# Designing a minibinder for a Pcc1-like subunit

The target is the KEOPS complex Pcc1-like subunit from Haloferacales.

Target sequence: MAVHPCHRATDVALRLAVPRDAAGDLHAGIRATIAGRDGVDVETVDVVALRPRLNDLTVTVDASIRLAPGVEVDDLSETVGIHEARPR

Starting binder: PNELEAEREEMRRLRRILRWLRRHVKDLLRRQPNVKVEVDAPELTPEEKVMISFYVKIMKEDQ

All structures and outcomes described here come from computation rather than experiment.

## Mutant 1

Would K36P be preferred over the starting design for engaging the target?

No; neither is predicted to bind better. In the binder's loop, Lys36 forms backbone hydrogen bonds with target strand residues Val48 and Leu50. Proline, lacking an amide hydrogen, loses the Val48 bond but keeps the Leu50 bond and the packing against target Ala49. The starting design remains the current lead.

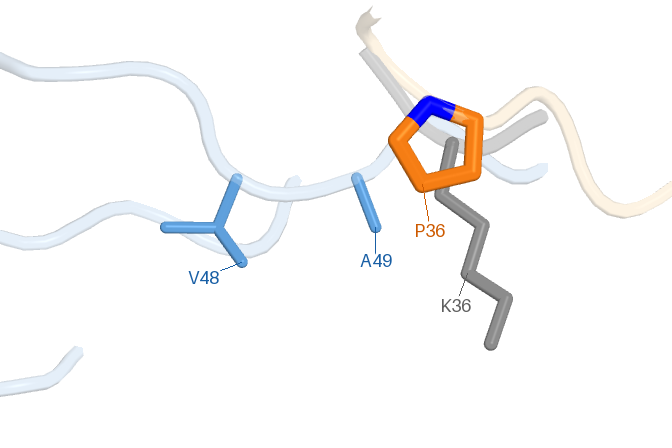
K36P is shown beside target Val48 and Ala49, with the old side chain gray, the new one orange and target residues blue. The close-ups each come from a single predicted structure, whose polar contacts are dashed; only those that persist from model to model count as bonds in the text.

## Mutant 2

Does L44F reduce the binder's predicted affinity?

No, computed affinity seems steady. Binder loop residue Leu44 rests against target Leu54, and the larger phenylalanine also reaches target Pro52 and Arg53. The broader contact brings no clear gain, so the current lead stands.

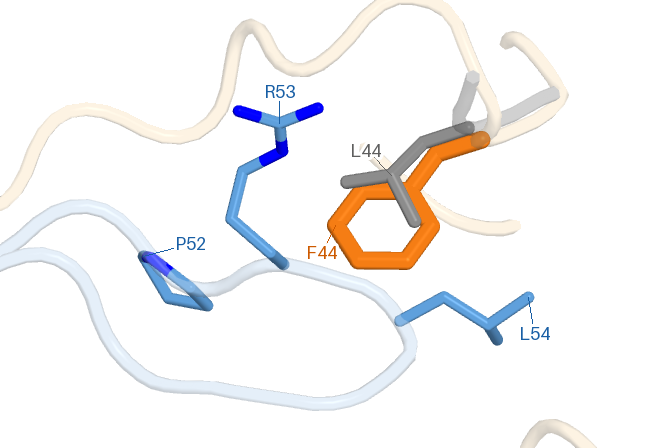
L44F is shown with target Pro52, Arg53 and Leu54.

## Mutant 3

Does R16L weaken or strengthen the modelled association?

It is predicted to do neither. Arg16, on the binder's first helix, lies near the similarly charged target Arg20. Leucine removes that pairing but only grazes the arginine, while binder Ile17 loses contact with target Leu54.

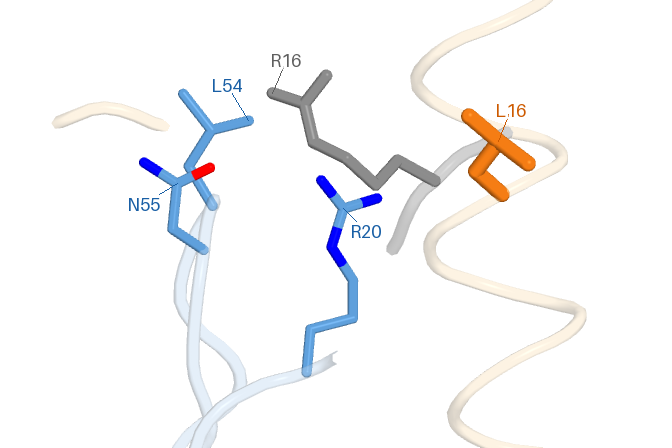
R16L is shown with target Arg20, Leu54 and Asn55.

## Mutant 4

Does R16Q strengthen the binder's predicted hold?

No, modelled binding stays roughly where it was. Binder Gln16 lies against target Arg20 and hydrogen-bonds to it. Since neither uncharged replacement helps, the original repulsion probably costs little, and Arg16 stays.

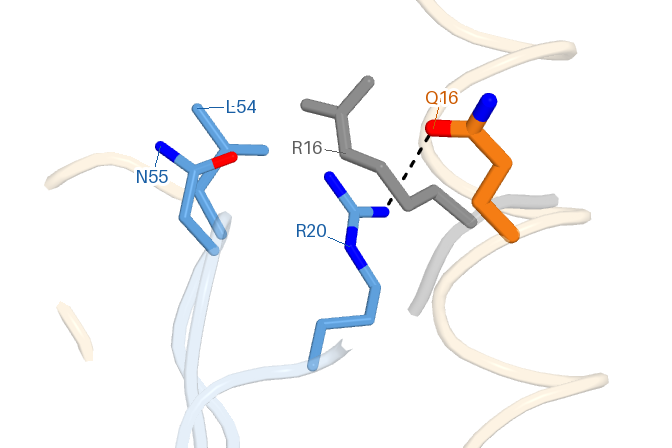
R16Q is shown with target Arg20, Leu54 and Asn55.

## Mutant 5

In what direction, if any, would A41K move predicted binding?

Sharply downward. Binder loop residue Ala41 only brushes target Arg51, Pro52 and Arg53, and with lysine the complex cannot be reliably modelled. A long, positive side chain may be unwelcome so near these arginines.

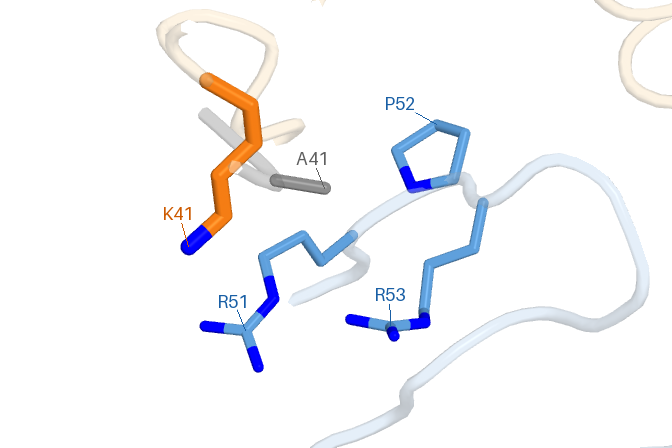
A41K is shown with target Arg51, Pro52 and Arg53.

## Mutant 6

Is K36P+E38I+L44F expected to be affinity-enhancing or affinity-reducing?

It is expected to be enhancing. In the binder's loop, Ile38 keeps glutamate's backbone hydrogen bond with target Leu50 and adds packing against target Arg51, whose hydrocarbon stem can suit a nonpolar neighbor. Binder Pro36 and Phe44 behave as they do singly, and binder Gln32 gains a hydrogen bond to the backbone of target Val47.

K36P and L44F are each neutral alone, so the gain may come from E38I or from the combination. All three carry forward in the current lead.

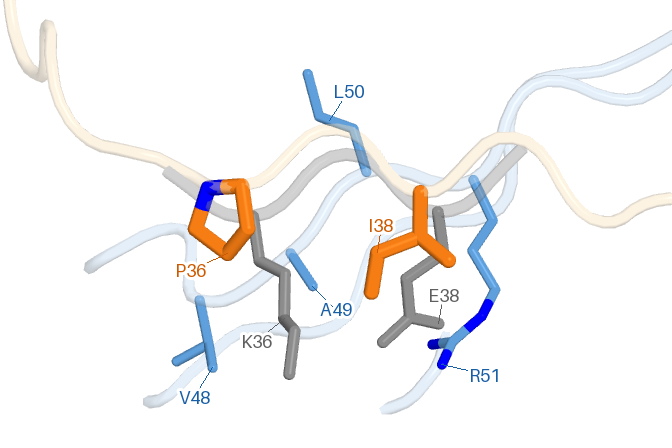
K36P and E38I are shown with target Val48, Ala49, Leu50 and Arg51.

## Mutant 7

Would R31K be preferred over the current lead for engaging the target?

No; neither is computed to bind better. Arg31, on the binder's first helix, leans on target His27, whereas lysine finds no lasting partner. That contact appears dispensable.

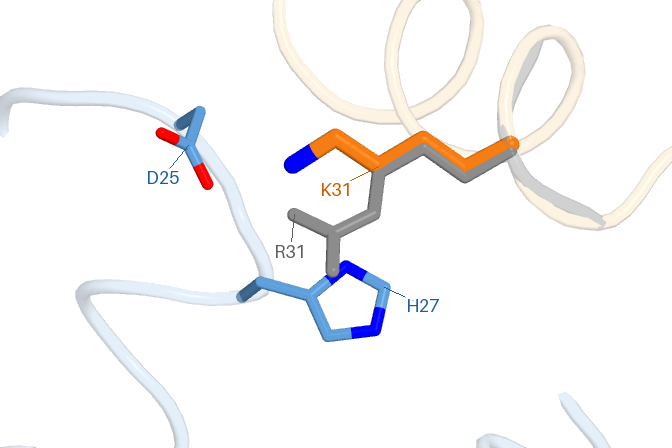
R31K is shown with target Asp25 and His27.

## Mutant 8

Does H24L reduce the binder's predicted affinity?

No, computed affinity seems to increase. His24, on the binder's first helix, skims target Arg20, Ala22, Gly24 and Leu26. Leucine's contacts are also light but shift toward target Val18, Pro19 and Leu57, a nonpolar patch that plausibly suits it better. Binder Arg23 also gains hydrogen bonds to the target backbone at Ala22 and Gly24. This mutant becomes the current lead.

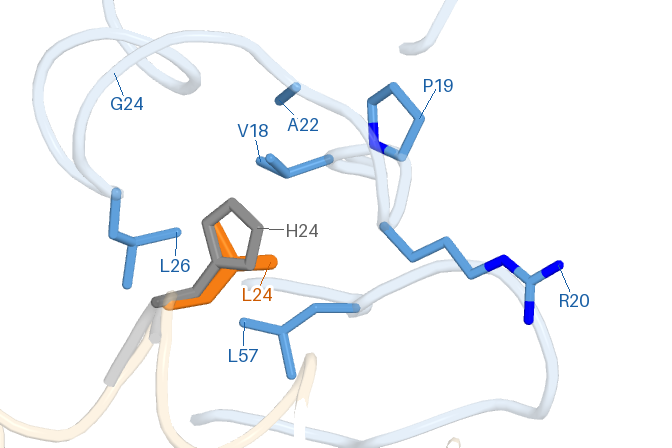
H24L is shown with target residues including Val18, Pro19, Gly24, Leu26 and Leu57.

## Mutant 9

Does I38V+A41V+E43D weaken or strengthen the modelled association?

It is predicted to weaken it greatly. These binder loop positions keep their partners, and Val41 additionally meets target Arg51, which loses its salt bridge to binder Asp40. Crowding by the branched Val41 is possible, but no single substitution can be blamed.

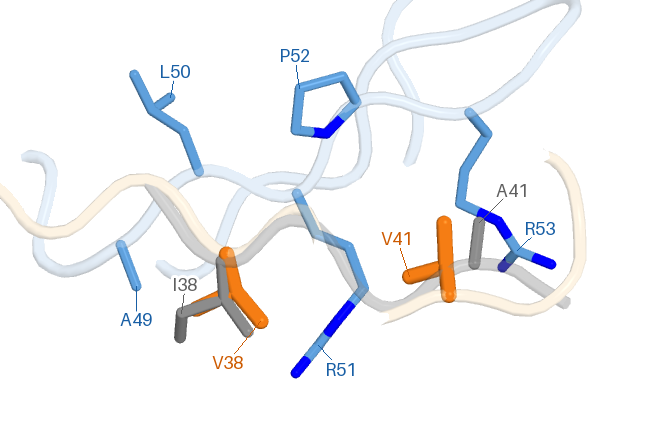
I38V and A41V are shown with target residues Ala49 through Arg53.

## Mutant 10

Does L28W strengthen the binder's predicted hold?

No, modelled binding gets much weaker. Leu28, on the binder's first helix, sits against target Val47 and Leu50. Tryptophan also reaches target Leu26, but binder Val25 loses target Leu50, and binder Arg23 loses its bonds to target Ala22 and Gly24. The bulky ring may displace the helix.

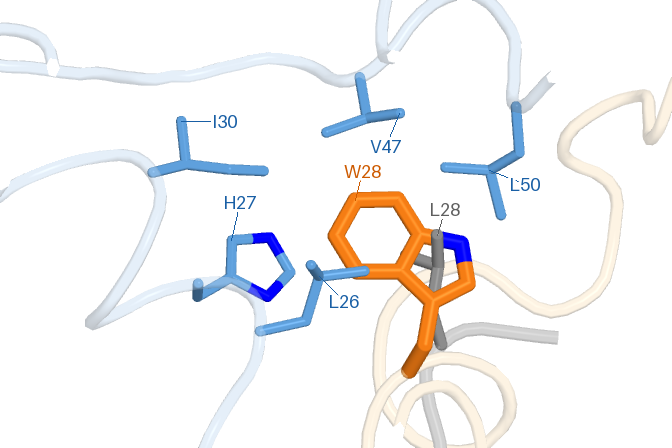
L28W is shown with target Leu26, His27, Ile30, Val47 and Leu50.

## Mutant 11

In what direction, if any, would W20M move predicted binding?

It stays put. Trp20, on the binder's first helix, covers target Arg20, Asp56 and Leu57. Methionine trades Leu57 for target Pro52, suggesting that a flexible nonpolar chain can stand in for the ring. The current lead keeps tryptophan.

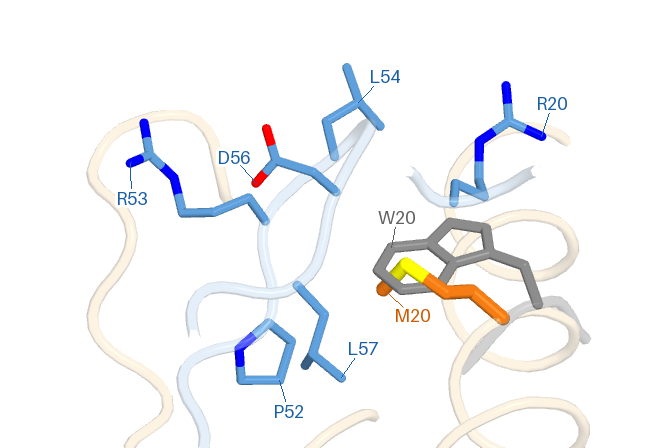
W20M is shown with target residues including Arg20, Pro52, Asp56 and Leu57.

## Mutant 12

Is V35N expected to be affinity-enhancing or affinity-reducing?

It is expected to be strongly reducing. Binder loop residue Val35 nestles against target Leu50, and with asparagine no dependable placement of the binder emerges. A polar amide is probably a poor match for this hydrophobic spot.

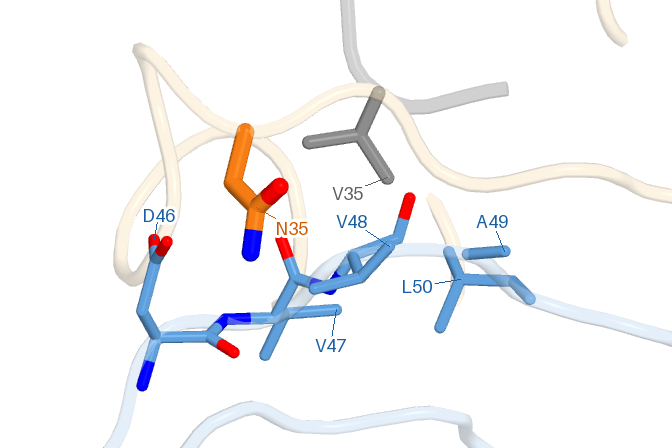
V35N is overlaid on the current lead's pose, beside target residues Asp46 through Leu50.

## Mutant 13

Would L28V+V35K+E43P be preferred over the current lead for engaging the target?

No, the current lead is predicted to bind far better. Its Leu28 and Val35 both contact target Leu50, and its Glu43 forms a salt bridge with target Arg53. The substitutions respectively shorten a nonpolar chain, introduce a charge and remove an acid. Any could hurt, but the modelled complex is too uncertain to show new contacts.

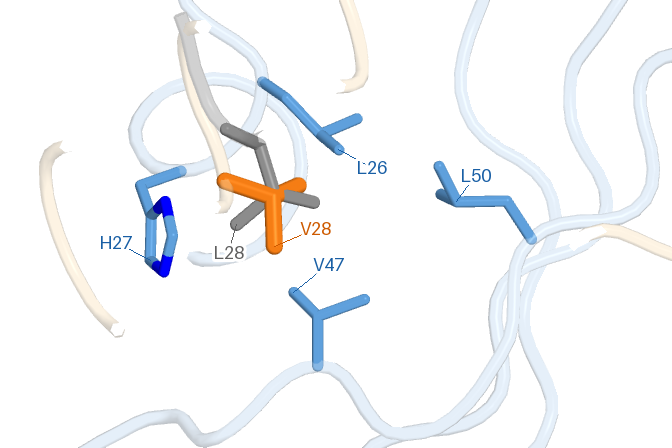
L28V is shown with target Leu26, His27, Val47 and Leu50.

## Mutant 14

Does L24S+P36F+E43L reduce the binder's predicted affinity?

Yes, computed affinity seems to fall steeply. Binder Phe36 restores the backbone bond with target Val48. However, the small, polar Ser24 no longer reaches target Val18 or Pro19, Leu43 cannot form a salt bridge with target Arg53, and binder Arg23 loses its bonds to the target backbone. These losses may share the blame.

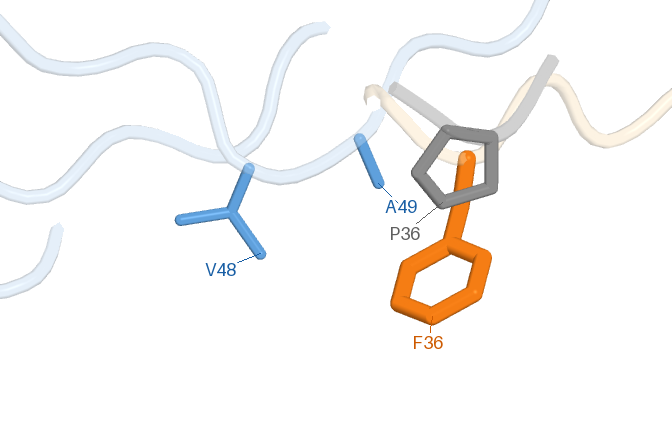
P36F is shown with target Val48 and Ala49.

## Mutant 15

Does R23Q weaken or strengthen the modelled association?

It is predicted to weaken it. From the binder's first helix, Arg23 hydrogen-bonds to the backbone of target loop residues Arg20, Ala22 and Gly24. Glutamine merely grazes Gly24, probably because it lacks arginine's reach and array of hydrogen-bond donors.

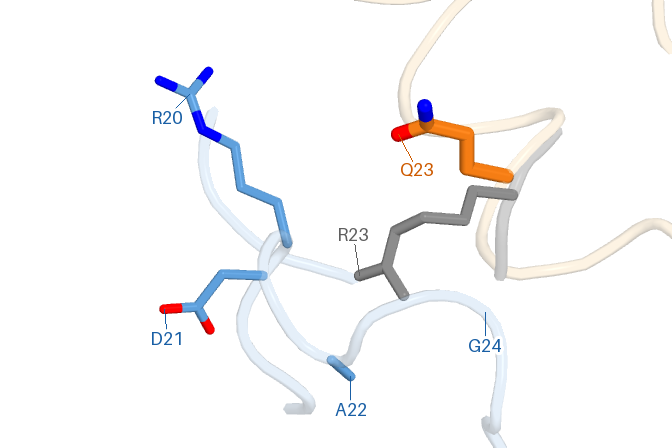
R23Q is shown with target Arg20, Asp21, Ala22 and Gly24.

## Mutant 16

Does D40E strengthen the binder's predicted hold?

No, modelled binding stays about level. Binder loop residue Asp40 forms a salt bridge with target Arg51, while the longer glutamate makes no persistent contact. The bridge itself seems to contribute little.

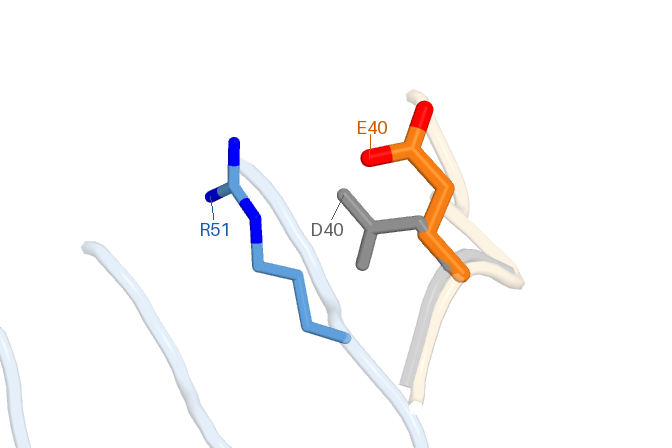
D40E is shown with target Arg51.

## Mutant 17

In what direction, if any, would L21F+L29T+A41Q move predicted binding?

Far downward. On the binder's first helix, Phe21 keeps leucine's contact with target Pro52 and adds target Leu57, while Thr29 loses a glancing contact with target Leu50. Binder Gln41, like alanine, meets target Arg53. Elsewhere, binder Asp27 approaches the similarly charged target Asp25, and binder Arg23 loses its bond to target Gly24. Repulsion or crowding may contribute, but the substitutions' effects cannot be separated.

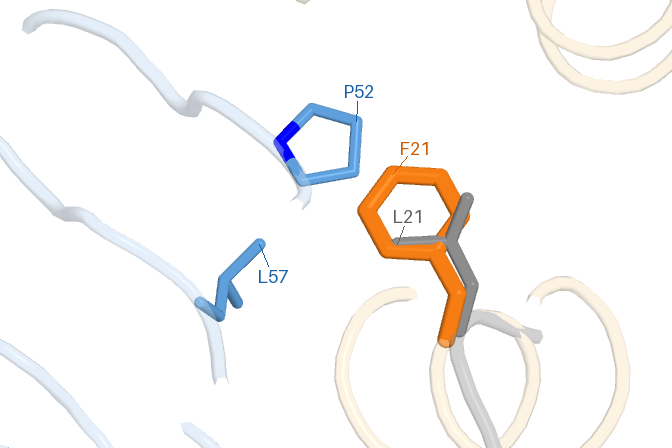
L21F is shown with target Pro52 and Leu57.

## Mutant 18

Is V37T expected to be affinity-enhancing or affinity-reducing?

It is expected to be markedly reducing. Binder loop residue Val37 lies against target Leu50 and Pro52, and the threonine mutant yields no trustworthy bound arrangement. Threonine has nearly valine's shape, so its hydroxyl in these nonpolar surroundings is the likely problem.

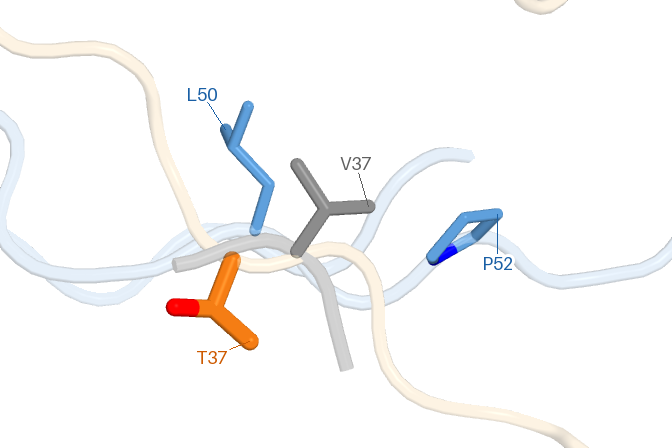
V37T is overlaid on the current lead's pose, beside target Leu50 and Pro52.

## Mutant 19

Would R13Y+L24M+V35N be preferred over the current lead for engaging the target?

No, the current lead is computed to bind much better. Its Arg13 rests on target Leu54, its Leu24 skims the patch around target Leu26, and its Val35 meets target Leu50. The mutant cannot be placed reliably. V35N is damaging alone and could explain the drop, leaving the other substitutions' effects unknown.

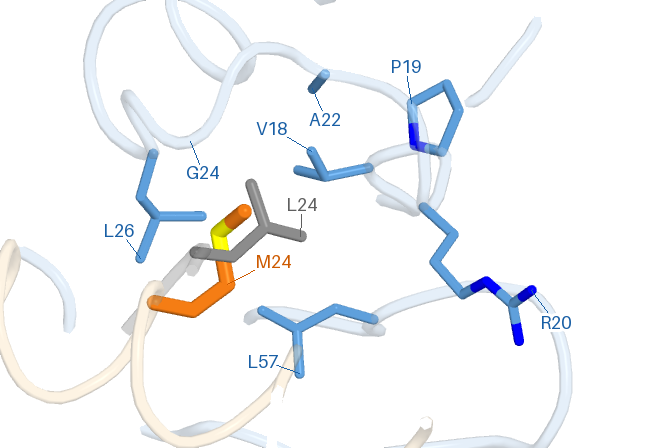
L24M is shown with target residues including Val18, Pro19, Gly24, Leu26 and Leu57.

## What this target wants from a binder

The best design is mutant 8, carrying K36P+E38I+L44F and H24L. It is predicted to bind far better than the starting design, with a confidently modelled interface.

Final binder: PNELEAEREEMRRLRRILRWLRRLVKDLLRRQPNVPVIVDAPEFTPEEKVMISFYVKIMKEDQ

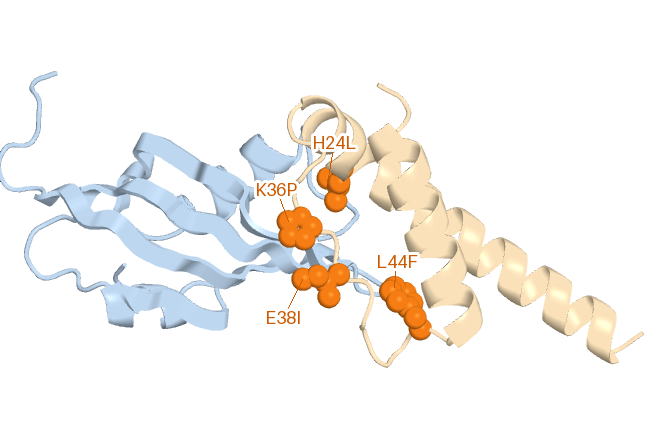
The final complex is shown with the target pale blue, the binder pale orange and side chains that differ from the start as orange spheres.

The predictions favor a binder loop that pairs its backbone with target Leu50 and presents nonpolar Val35 and Val37 to the surface around target Leu50 and Pro52. Binder Pro36, Ile38 and Phe44 help as a set. A small residue is favored at binder position 41, and binder Glu43 pairs with target Arg53, though its contribution is never isolated.

On the binder's first helix, the predictions favor leucines at positions 24 and 28 for the target's nonpolar patches, and Arg23 for the target loop's backbone. Binder positions 16, 20, 31 and 40 tolerate the replacements tried. The computed results argue against polar side chains at binder positions 35 and 37, tryptophan at 28, glutamine at 23, and lysine, or perhaps any larger residue, in place of Ala41.